# Designing a nanobody against ArsD

The target is the arsenical resistance operon transcriptional repressor ArsD, from Lentisphaerota.

Target sequence: MKTLKIYDPPMCCSTGVCGPSVNSELVSFAGTVNGLKKAGINVERYNLSQQPQAFVMNPEVQRFLKEKGQQGLPIIFFNDDVAFEGRYPSRQELLDIVNIDSFPSENCKCKEGSKCCSGN

Starting nanobody, numbered sequentially along the chain: QVQLVESGGGSVQAGGSLRLSCVASGDTYSIRAMGWFRQAPGKEREGVAALYVRDGTTYYADSVKGRFTVSLDNAKNTVYLQMNSLKPEDTALYYCAASRLILPFLRYPERIQYWGQGTQVTVSA

This is the structural model for those sequences.
């Protein structure tokens, strides 16, 4: 089962819509995550102010916080491996993360500074 | 922080072999992927080979597949690049790289946190 675990910095909400302000990065990220849930990805999402127990219970997150502090968040795990940190991934980055198994078998040739092989 | 130090570069005739080494030091627990990039004069840096630490999965650029092998010695925190059947086109400055992320290593070089200074490989005809 593919599992995405998202550890957000302290904030009033994870949706990117807090009072009169809209954080477009968070709104876009939330939309991508919702699409992944509909596609059958198991998603767990926590923020430090509302679910501090989840941060305490994850030794990798505790080590990350000791090293980087809470200003280093977010940290994102895919199948319990660190996939992204320090900012929210773009839609394409998140899709590539959850499809990482397809990349281990990729045998394409990278051409002259262009993207690797698959006609992307 | 992580420091990467490459060694093993040099000059060799076409058809020959070299083995590059890259020793990682510092907070190596955080490393999720390691690998090699290269840059020939006047060309853009390109991915060569990568290895994911947890499962040992490897990737290669098509131009080196079957000739180069990336491997990891966890006990020494050292990644190797065994280069066989070398061609003049392989002449380049070879960089060791390491990432804290499992994001596809060779596809997202801009997300790579740690780079070595490079070791020169020269293949003469």
């Amino acid at each position: 089962m593919k599992t995405l675990k998202i550890y957000d910095p302290p904030m009033c909400c994870s949706t990117g819509v807090c009072g009169p302000s809209v954080n477009s990065e968070l709104v876009s990220f939330a939309g991508t995550v919702n699409g992944l849930k509909k596609a059958g990805i198991n998603v767990e999402r926590y923020n430090l102010s509302q679910q501090p127990q989840a941060f305490v219970m994850n030794p990798e997150v505790q080590r990350f916080l000791k090293e980087k502090g809470q200003q280093g968040l977010p940290i994102i795990f895919f199948n319990d491996d660190v996939a992204f940190e320090g900012r929210y991934p773009s839609r394409q980055e998140l899709l590539d993360i959850v499809n990482i198994d397809s990349f281990p078998s990729e045998n394409c040739k990278c051409k002259e500074g262009s993207k690797c092989c698959s006609g992307n | 922080q992580v420091q990467l130090v490459e060694s093993g570069g040099g000059s060799v005739q076409a058809g020959g072999s070299l083995r590059l080494s890259c020793v990682a030091s510092g907070d190596t627990y955080s490393i999720r992927a390691m690998g090699w990039f290269r840059q020939a004069p006047g060309k853009e840096r390109e991915g060569v080979a990568a290895l994911y630490v947890r499962d040992g999965t490897t990737y290669y650029a098509d131009s080196v597949k079957g000739r180069f092998t990336v491997s990891l010695d966890n006990a020494k925190n050292t990644v190797y690049l065994q280069m066989n059947s070398l061609k003049p086109e392989d002449t380049a400055l070879y960089y060791c790289a390491a990432s804290r992320l499992i994001l596809p290593f060779l596809r997202y070089p801009e997300r790579i946190q740690y780079w070595g200074q490079g070791t020169q490989v020269t293949v003469s005809a």

Every structure and binding outcome here comes from prediction, and none has been measured.

## I102W/R111Y

How does I102W/R111Y affect complex formation, with the starting nanobody as the reference?

Result: Complex formation is predicted to be strongly disfavoured. In the reference, CDR3's I102 rests against target F78, D81 and A83 and makes a backbone hydrogen bond with V82, while binder R111 lies against target R87. The new design has no reliable placement. Tryptophan may be too bulky here, but either change could be responsible.

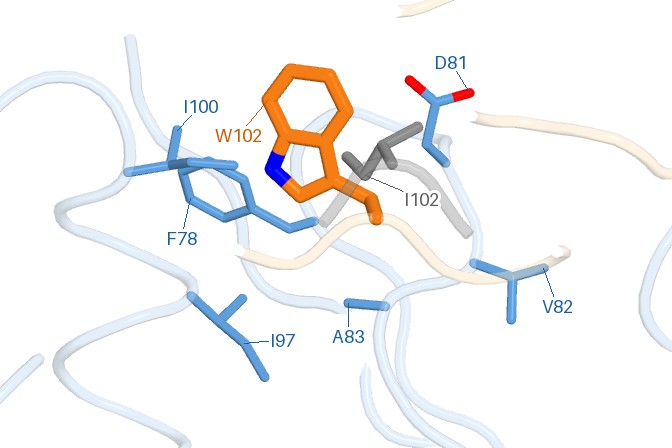
I102W near target F78, D81, V82 and A83, with the old side chain gray, the new one orange and target residues blue. In every panel, a dashed line is a polar contact in that particular model; the text follows the consensus of the predictions, so the two can differ.

## L103K

What does L103K do to binding?

Result: It impairs predicted binding. CDR3's L103 sits against target F84, E93 and I97, and with lysine the binding mode becomes uncertain. This largely hydrophobic patch probably accommodates a charge poorly, even with E93 nearby.

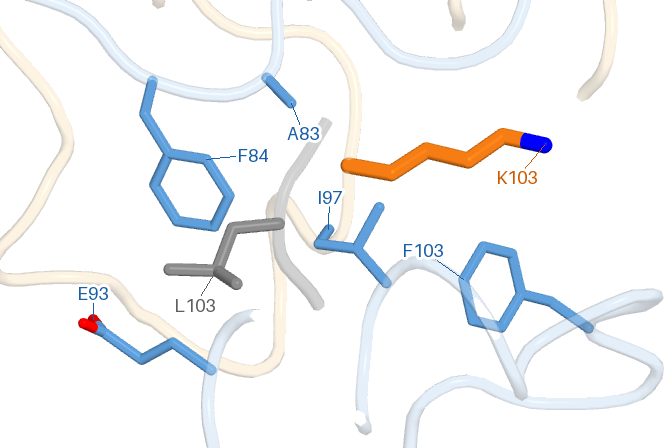
L103K beside target F84, E93 and I97.

## P104F

Should P104F be avoided?

Result: Yes, predicted binding drops sharply. Binder P104 touches target D96, I100 and F103, but no dependable complex emerges with phenylalanine. Proline's compact, rigid ring may help shape CDR3.

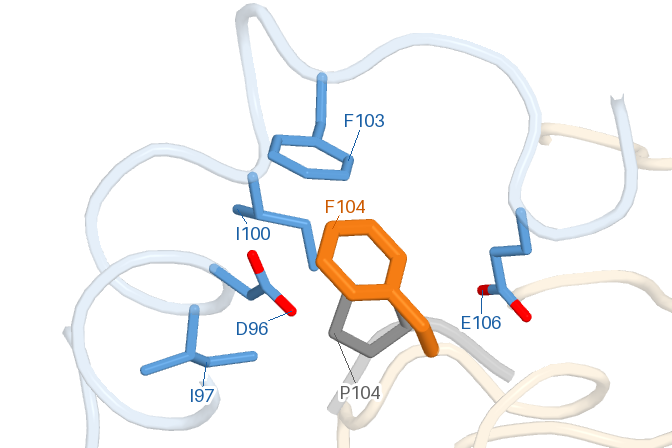
P104F near target D96, I100 and F103.

## F105M/R107K

What happens to complex formation with F105M/R107K?

Result: It is predicted to be strongly favoured, and this design becomes the reference. CDR3 position 105 has no stable target contact before or after. K107 keeps arginine's salt bridge to target D96, resting against that residue instead of target F103. Target I100 now touches binder I102 instead of P104. These modest rearrangements do not explain so large a gain, and neither change can claim it alone.

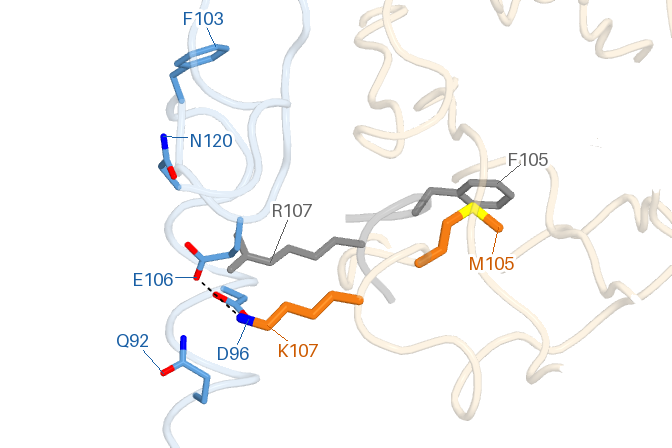
F105M/R107K with target Q92, D96 and F103.

## L101S

How does L101S alter binding?

Result: It enhances predicted binding and is carried forward. CDR3's L101 lies across the target strand at A83, F84 and E85, whereas serine hydrogen-bonds to the A83 backbone. The nanobody shifts, bringing its I102 against target I97 and its Y52 away from target I100. A small hydrogen-bonding side chain may let the loop settle more snugly.

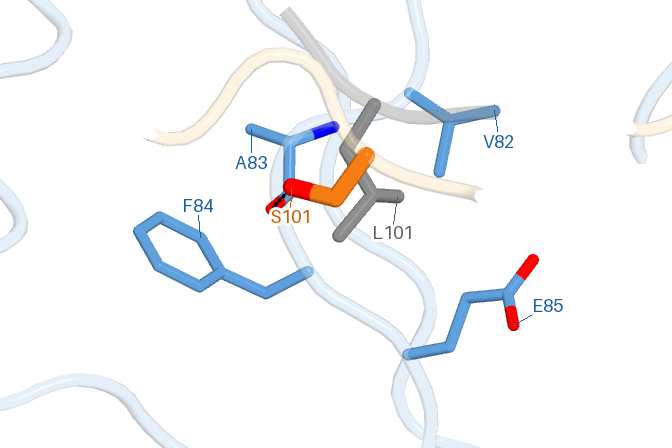
L101S beside target V82, A83, F84 and E85.

## T58P/R100S

Is T58P/R100S one to avoid?

Result: Yes, predicted binding falls. CDR3's R100 forms salt bridges with target E67 and E85, while serine only grazes V82 and E85 in a shifted complex. Losing those bridges is the likely cost. Position 58 stays off the target, although proline could affect CDR2's shape.

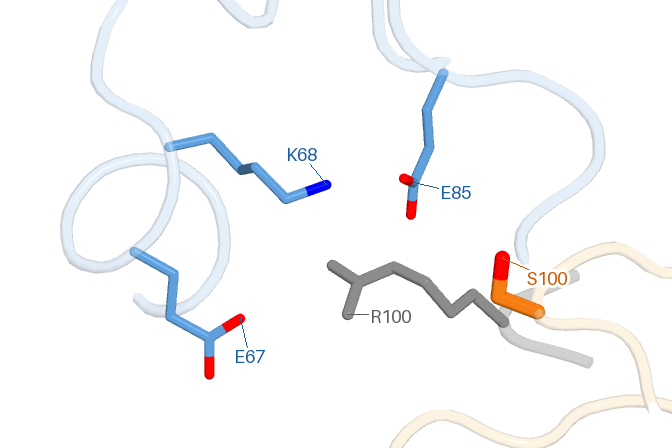
R100S near target E67, K68 and E85.

## P104I/K107T

What is the effect of P104I/K107T on complex formation?

Result: It is predicted to be heavily disfavoured. Binder P104 and K107 both touch target D96 in the reference, and the new design cannot be placed with confidence. Threonine cannot supply lysine's salt bridge and isoleucine lacks proline's rigidity, so both may contribute.

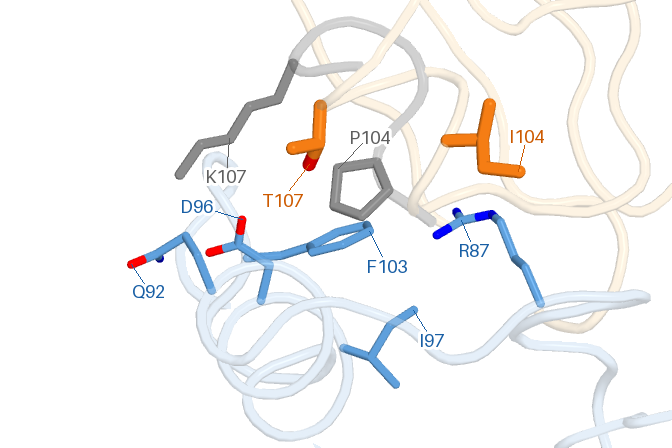
P104I/K107T laid onto the reference's pose, near target D96, I97 and F103.

## R32Q/S101L

What does R32Q/S101L do to binding?

Result: It greatly weakens predicted binding. CDR1's R32 forms salt bridges with target E60 and D81, but neutral glutamine merely brushes D81 and V82. Binder L101 regains its old strand contacts in place of serine's hydrogen bond, and CDR2's R54 loses its bond to the target D80 backbone. The drop exceeds the earlier gain from L101S, suggesting that R32 matters too.

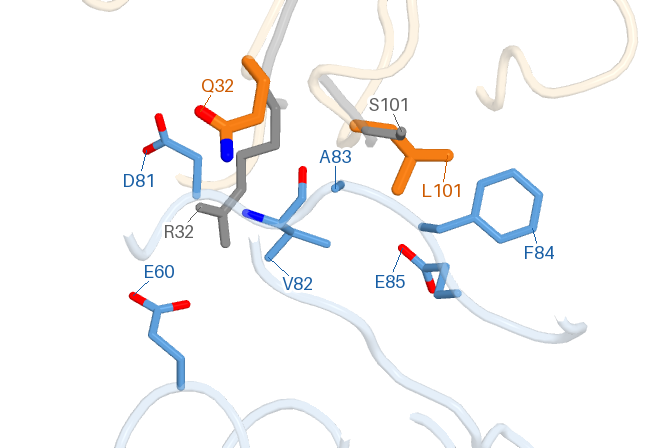
R32Q/S101L with target E60, D81, V82 and A83.

## Y108L/R111G

Should a designer steer clear of Y108L/R111G?

Result: Yes, predicted binding falls steeply, leaving no trustworthy binding mode. In the reference, CDR3's Y108 lies against target E93 and D96 and hydrogen-bonds to D96, while R111 now forms a salt bridge with E93. Neither replacement can make those polar contacts, which probably loosens the hold on this acidic helix.

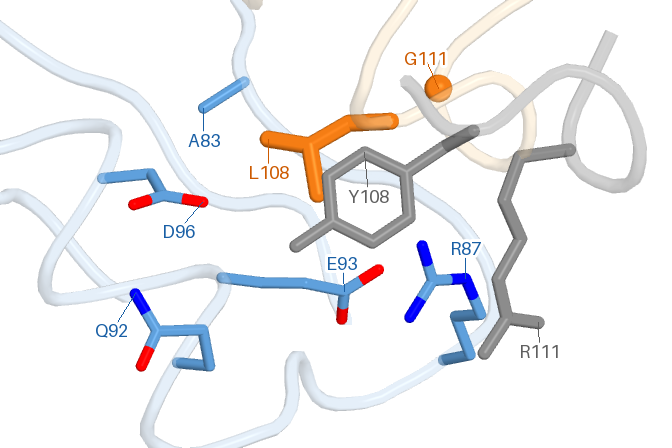
Y108L/R111G near target R87, E93 and D96.

## Y29E/L103I

How does complex formation respond to Y29E/L103I?

Result: It is predicted to be strongly disfavoured. CDR1's Y29 rests against target R63, whereas glutamate finds no lasting partner. Binder I103 keeps leucine's contacts with target F84, E93 and I97, though binder R54 again loses its backbone bond to target D80. The lost tyrosine contact is the clearer suspect, but isoleucine's different branching could also matter.

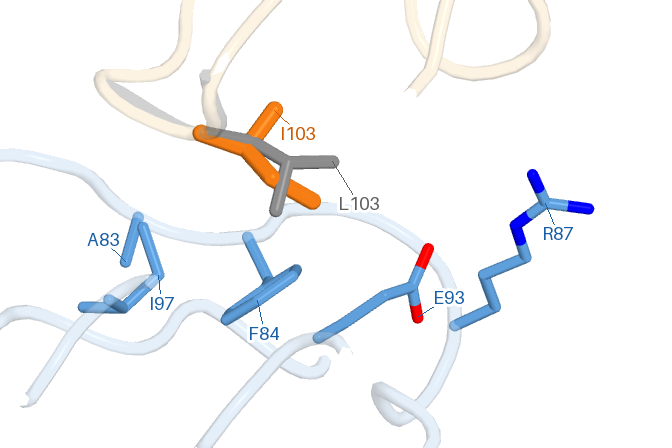
L103I beside target F84, E93 and I97.

## I102Y/R111Y

What does I102Y/R111Y mean for binding?

Result: It severely impairs predicted binding, and the complex is uncertain. The reference fits binder I102 among target F78, D81, A83 and I97, where a ring may be too large. However, both aromatic designs at 102 include R111Y, which here also removes the salt bridge to target E93, so the cause remains open.

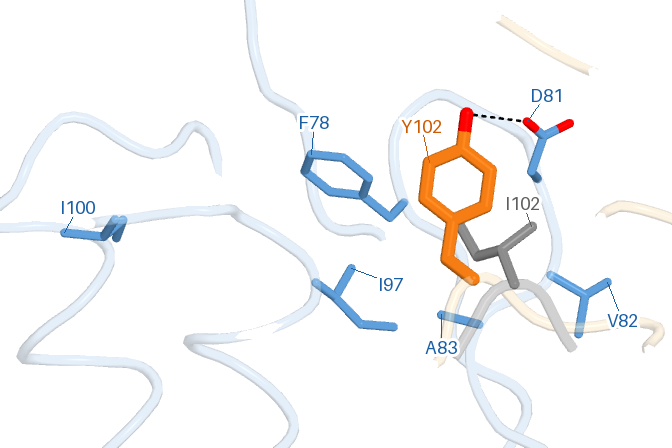
I102Y near target F78, D81, A83 and I97.

## S101N/K107P

Should S101N/K107P be avoided?

Result: Yes, predicted binding drops a long way, with no convincing placement. Binder S101's hydrogen bond to target A83 may not suit the longer asparagine. Proline at 107 removes the charge that pairs with target D96 and may also distort CDR3.

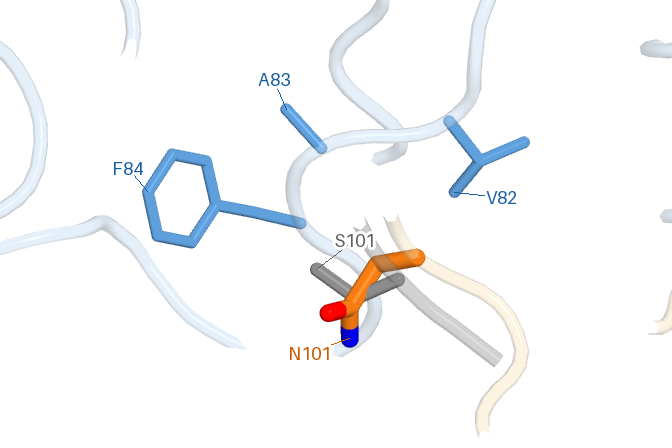
S101N beside target V82, A83 and F84.

## Y59I/S101Y

How does Y59I/S101Y affect complex formation?

Result: It is predicted to be heavily disfavoured. CDR2 position 59 has no stable target contact in either design. Binder Y101 covers target V82, A83 and E85 but lacks serine's hydrogen bond. The nanobody moves, its R32 leaving target V82 and its R54 losing the bond to D80. This fits a preference for a small residue at 101, though Y59I may contribute.

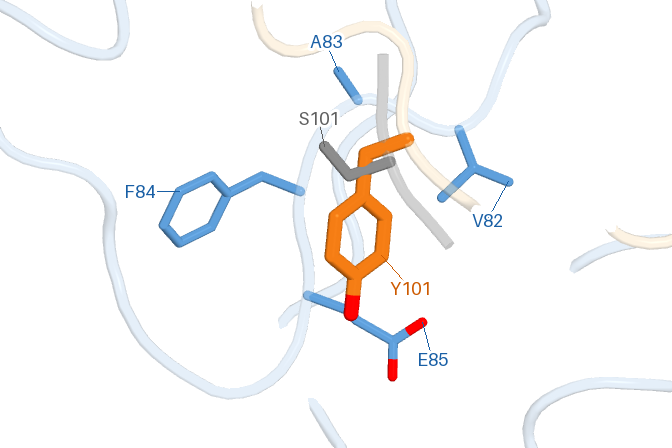
S101Y beside target V82, A83 and E85.

## M34F

What does M34F do to binding?

Result: It leaves predicted binding about the same and is not kept. Neither side chain at this CDR1 position makes lasting contact with the target, which probably explains the indifference.

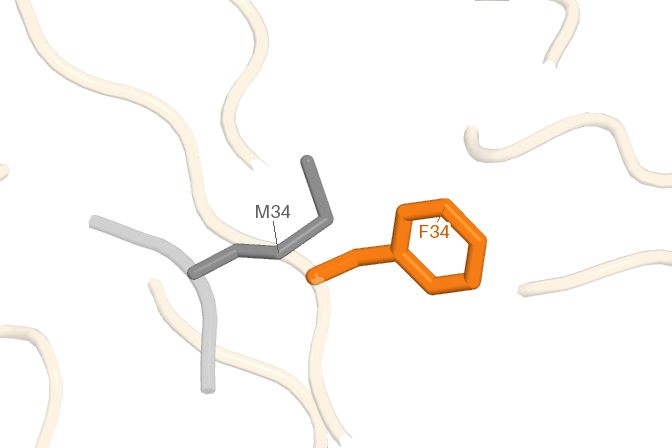
M34F, with no target residue close enough to draw.

## A33Q/Y52R

Is A33Q/Y52R one to avoid?

Result: No, it boosts predicted binding and becomes the reference. CDR2's Y52 has no stable contact by this stage, but arginine reaches target I100 and forms a salt bridge with D101. As the nanobody shifts, its S101 settles against target V82 and A83, and its P104 moves from target D96 to I100. The new bridge is a plausible cause, although Q33, off the target in CDR1, could help indirectly.

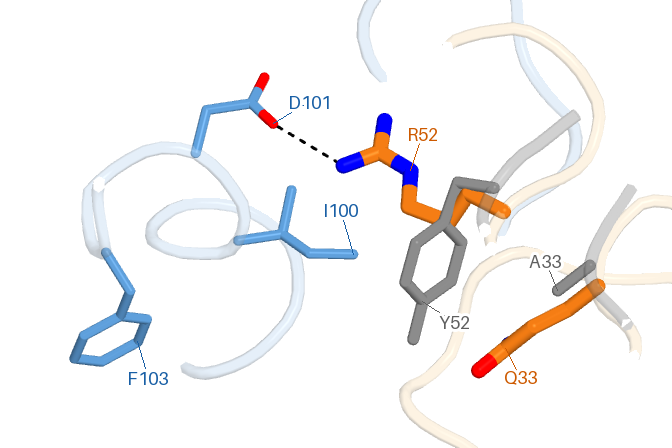
A33Q/Y52R with target I100, D101 and F103.

## I102E

What happens to complex formation with I102E?

Result: It is predicted to be strongly disfavoured. Binder E102 keeps the backbone hydrogen bond with target V82 but loses isoleucine's contacts with I97 and I100 and puts a negative charge beside D81. The shifted complex also loses the salt bridges from binder R32 to target D81 and binder R54 to target E60. Repulsion and lost hydrophobic contact probably both contribute.

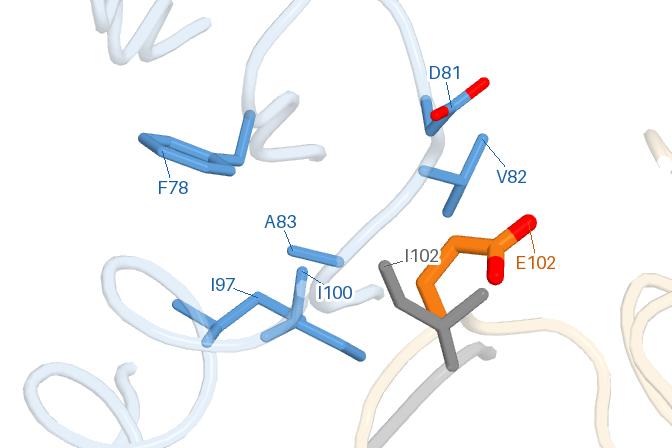
I102E near target D81, V82, I97 and I100.

## K107H/Y108H

How does K107H/Y108H alter binding?

Result: It greatly impairs predicted binding. Binder K107's salt bridge and Y108's hydrogen bond to target D96 both vanish, and neither histidine holds a target contact. The nanobody moves, and its L103 leaves target E93. Shorter and mostly neutral, histidine seems a poor substitute along this acidic helix.

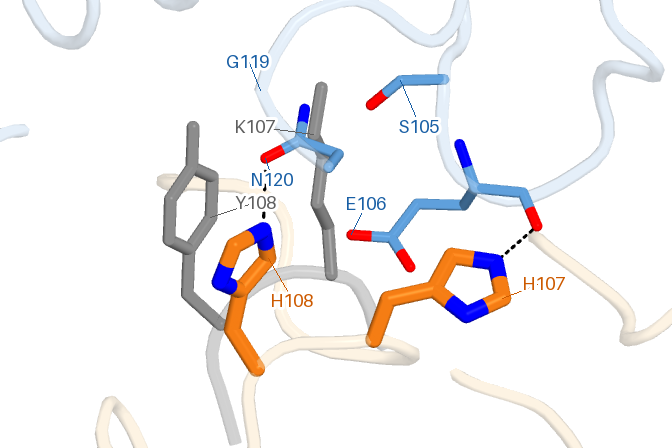
K107H/Y108H with the old binder laid onto the new pose, near target S105, E106, G119 and N120.

## What ArsD wants from a binder

The best design carries A33Q/Y52R/L101S/F105M/R107K. It is predicted to bind far better than the starting nanobody, with a confidently modelled interface.

Final sequence: QVQLVESGGGSVQAGGSLRLSCVASGDTYSIRQMGWFRQAPGKEREGVAALRVRDGTTYYADSVKGRFTVSLDNAKNTVYLQMNSLKPEDTALYYCAASRSILPMLKYPERIQYWGQGTQVTVSA

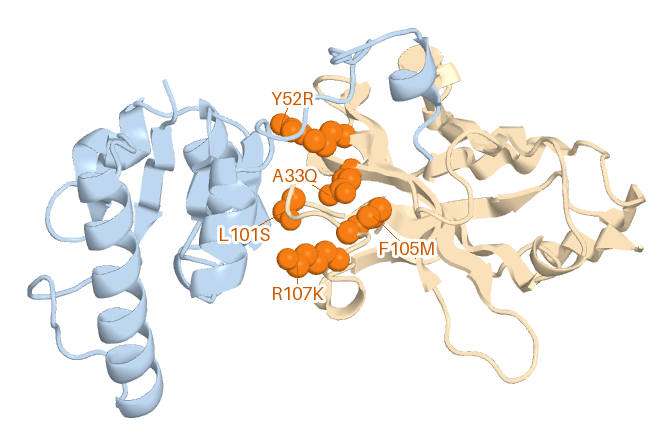
The final complex, with the target pale blue, the binder pale orange and side chains that differ from the start as orange spheres.

The predictions favour a CDR3 that fits closely against the target's D81–E85 strand and neighbouring helix. That means a small hydrogen-bonding serine at binder position 101, aliphatic I102 and L103 against the hydrophobic surface around target I97, and proline at 104.

Around this core, they favour positive charges facing the target's acidic residues: binder R32 and R54 at E60 and D81, R52 at D101, R100 at E67 and E85, K107 at D96, and R111 at E93. Binder tyrosines add contacts, Y29 with target E60 and R63, and Y108 with E93 and D96. Much of this evidence comes from paired changes, and R54 is never varied.

The clearest things to avoid, each predicted to hurt on its own, are glutamate at 102, lysine at 103 and phenylalanine at 104. The predictions also lean against larger residues at 101, rings at 102, and changes that remove the salt bridges.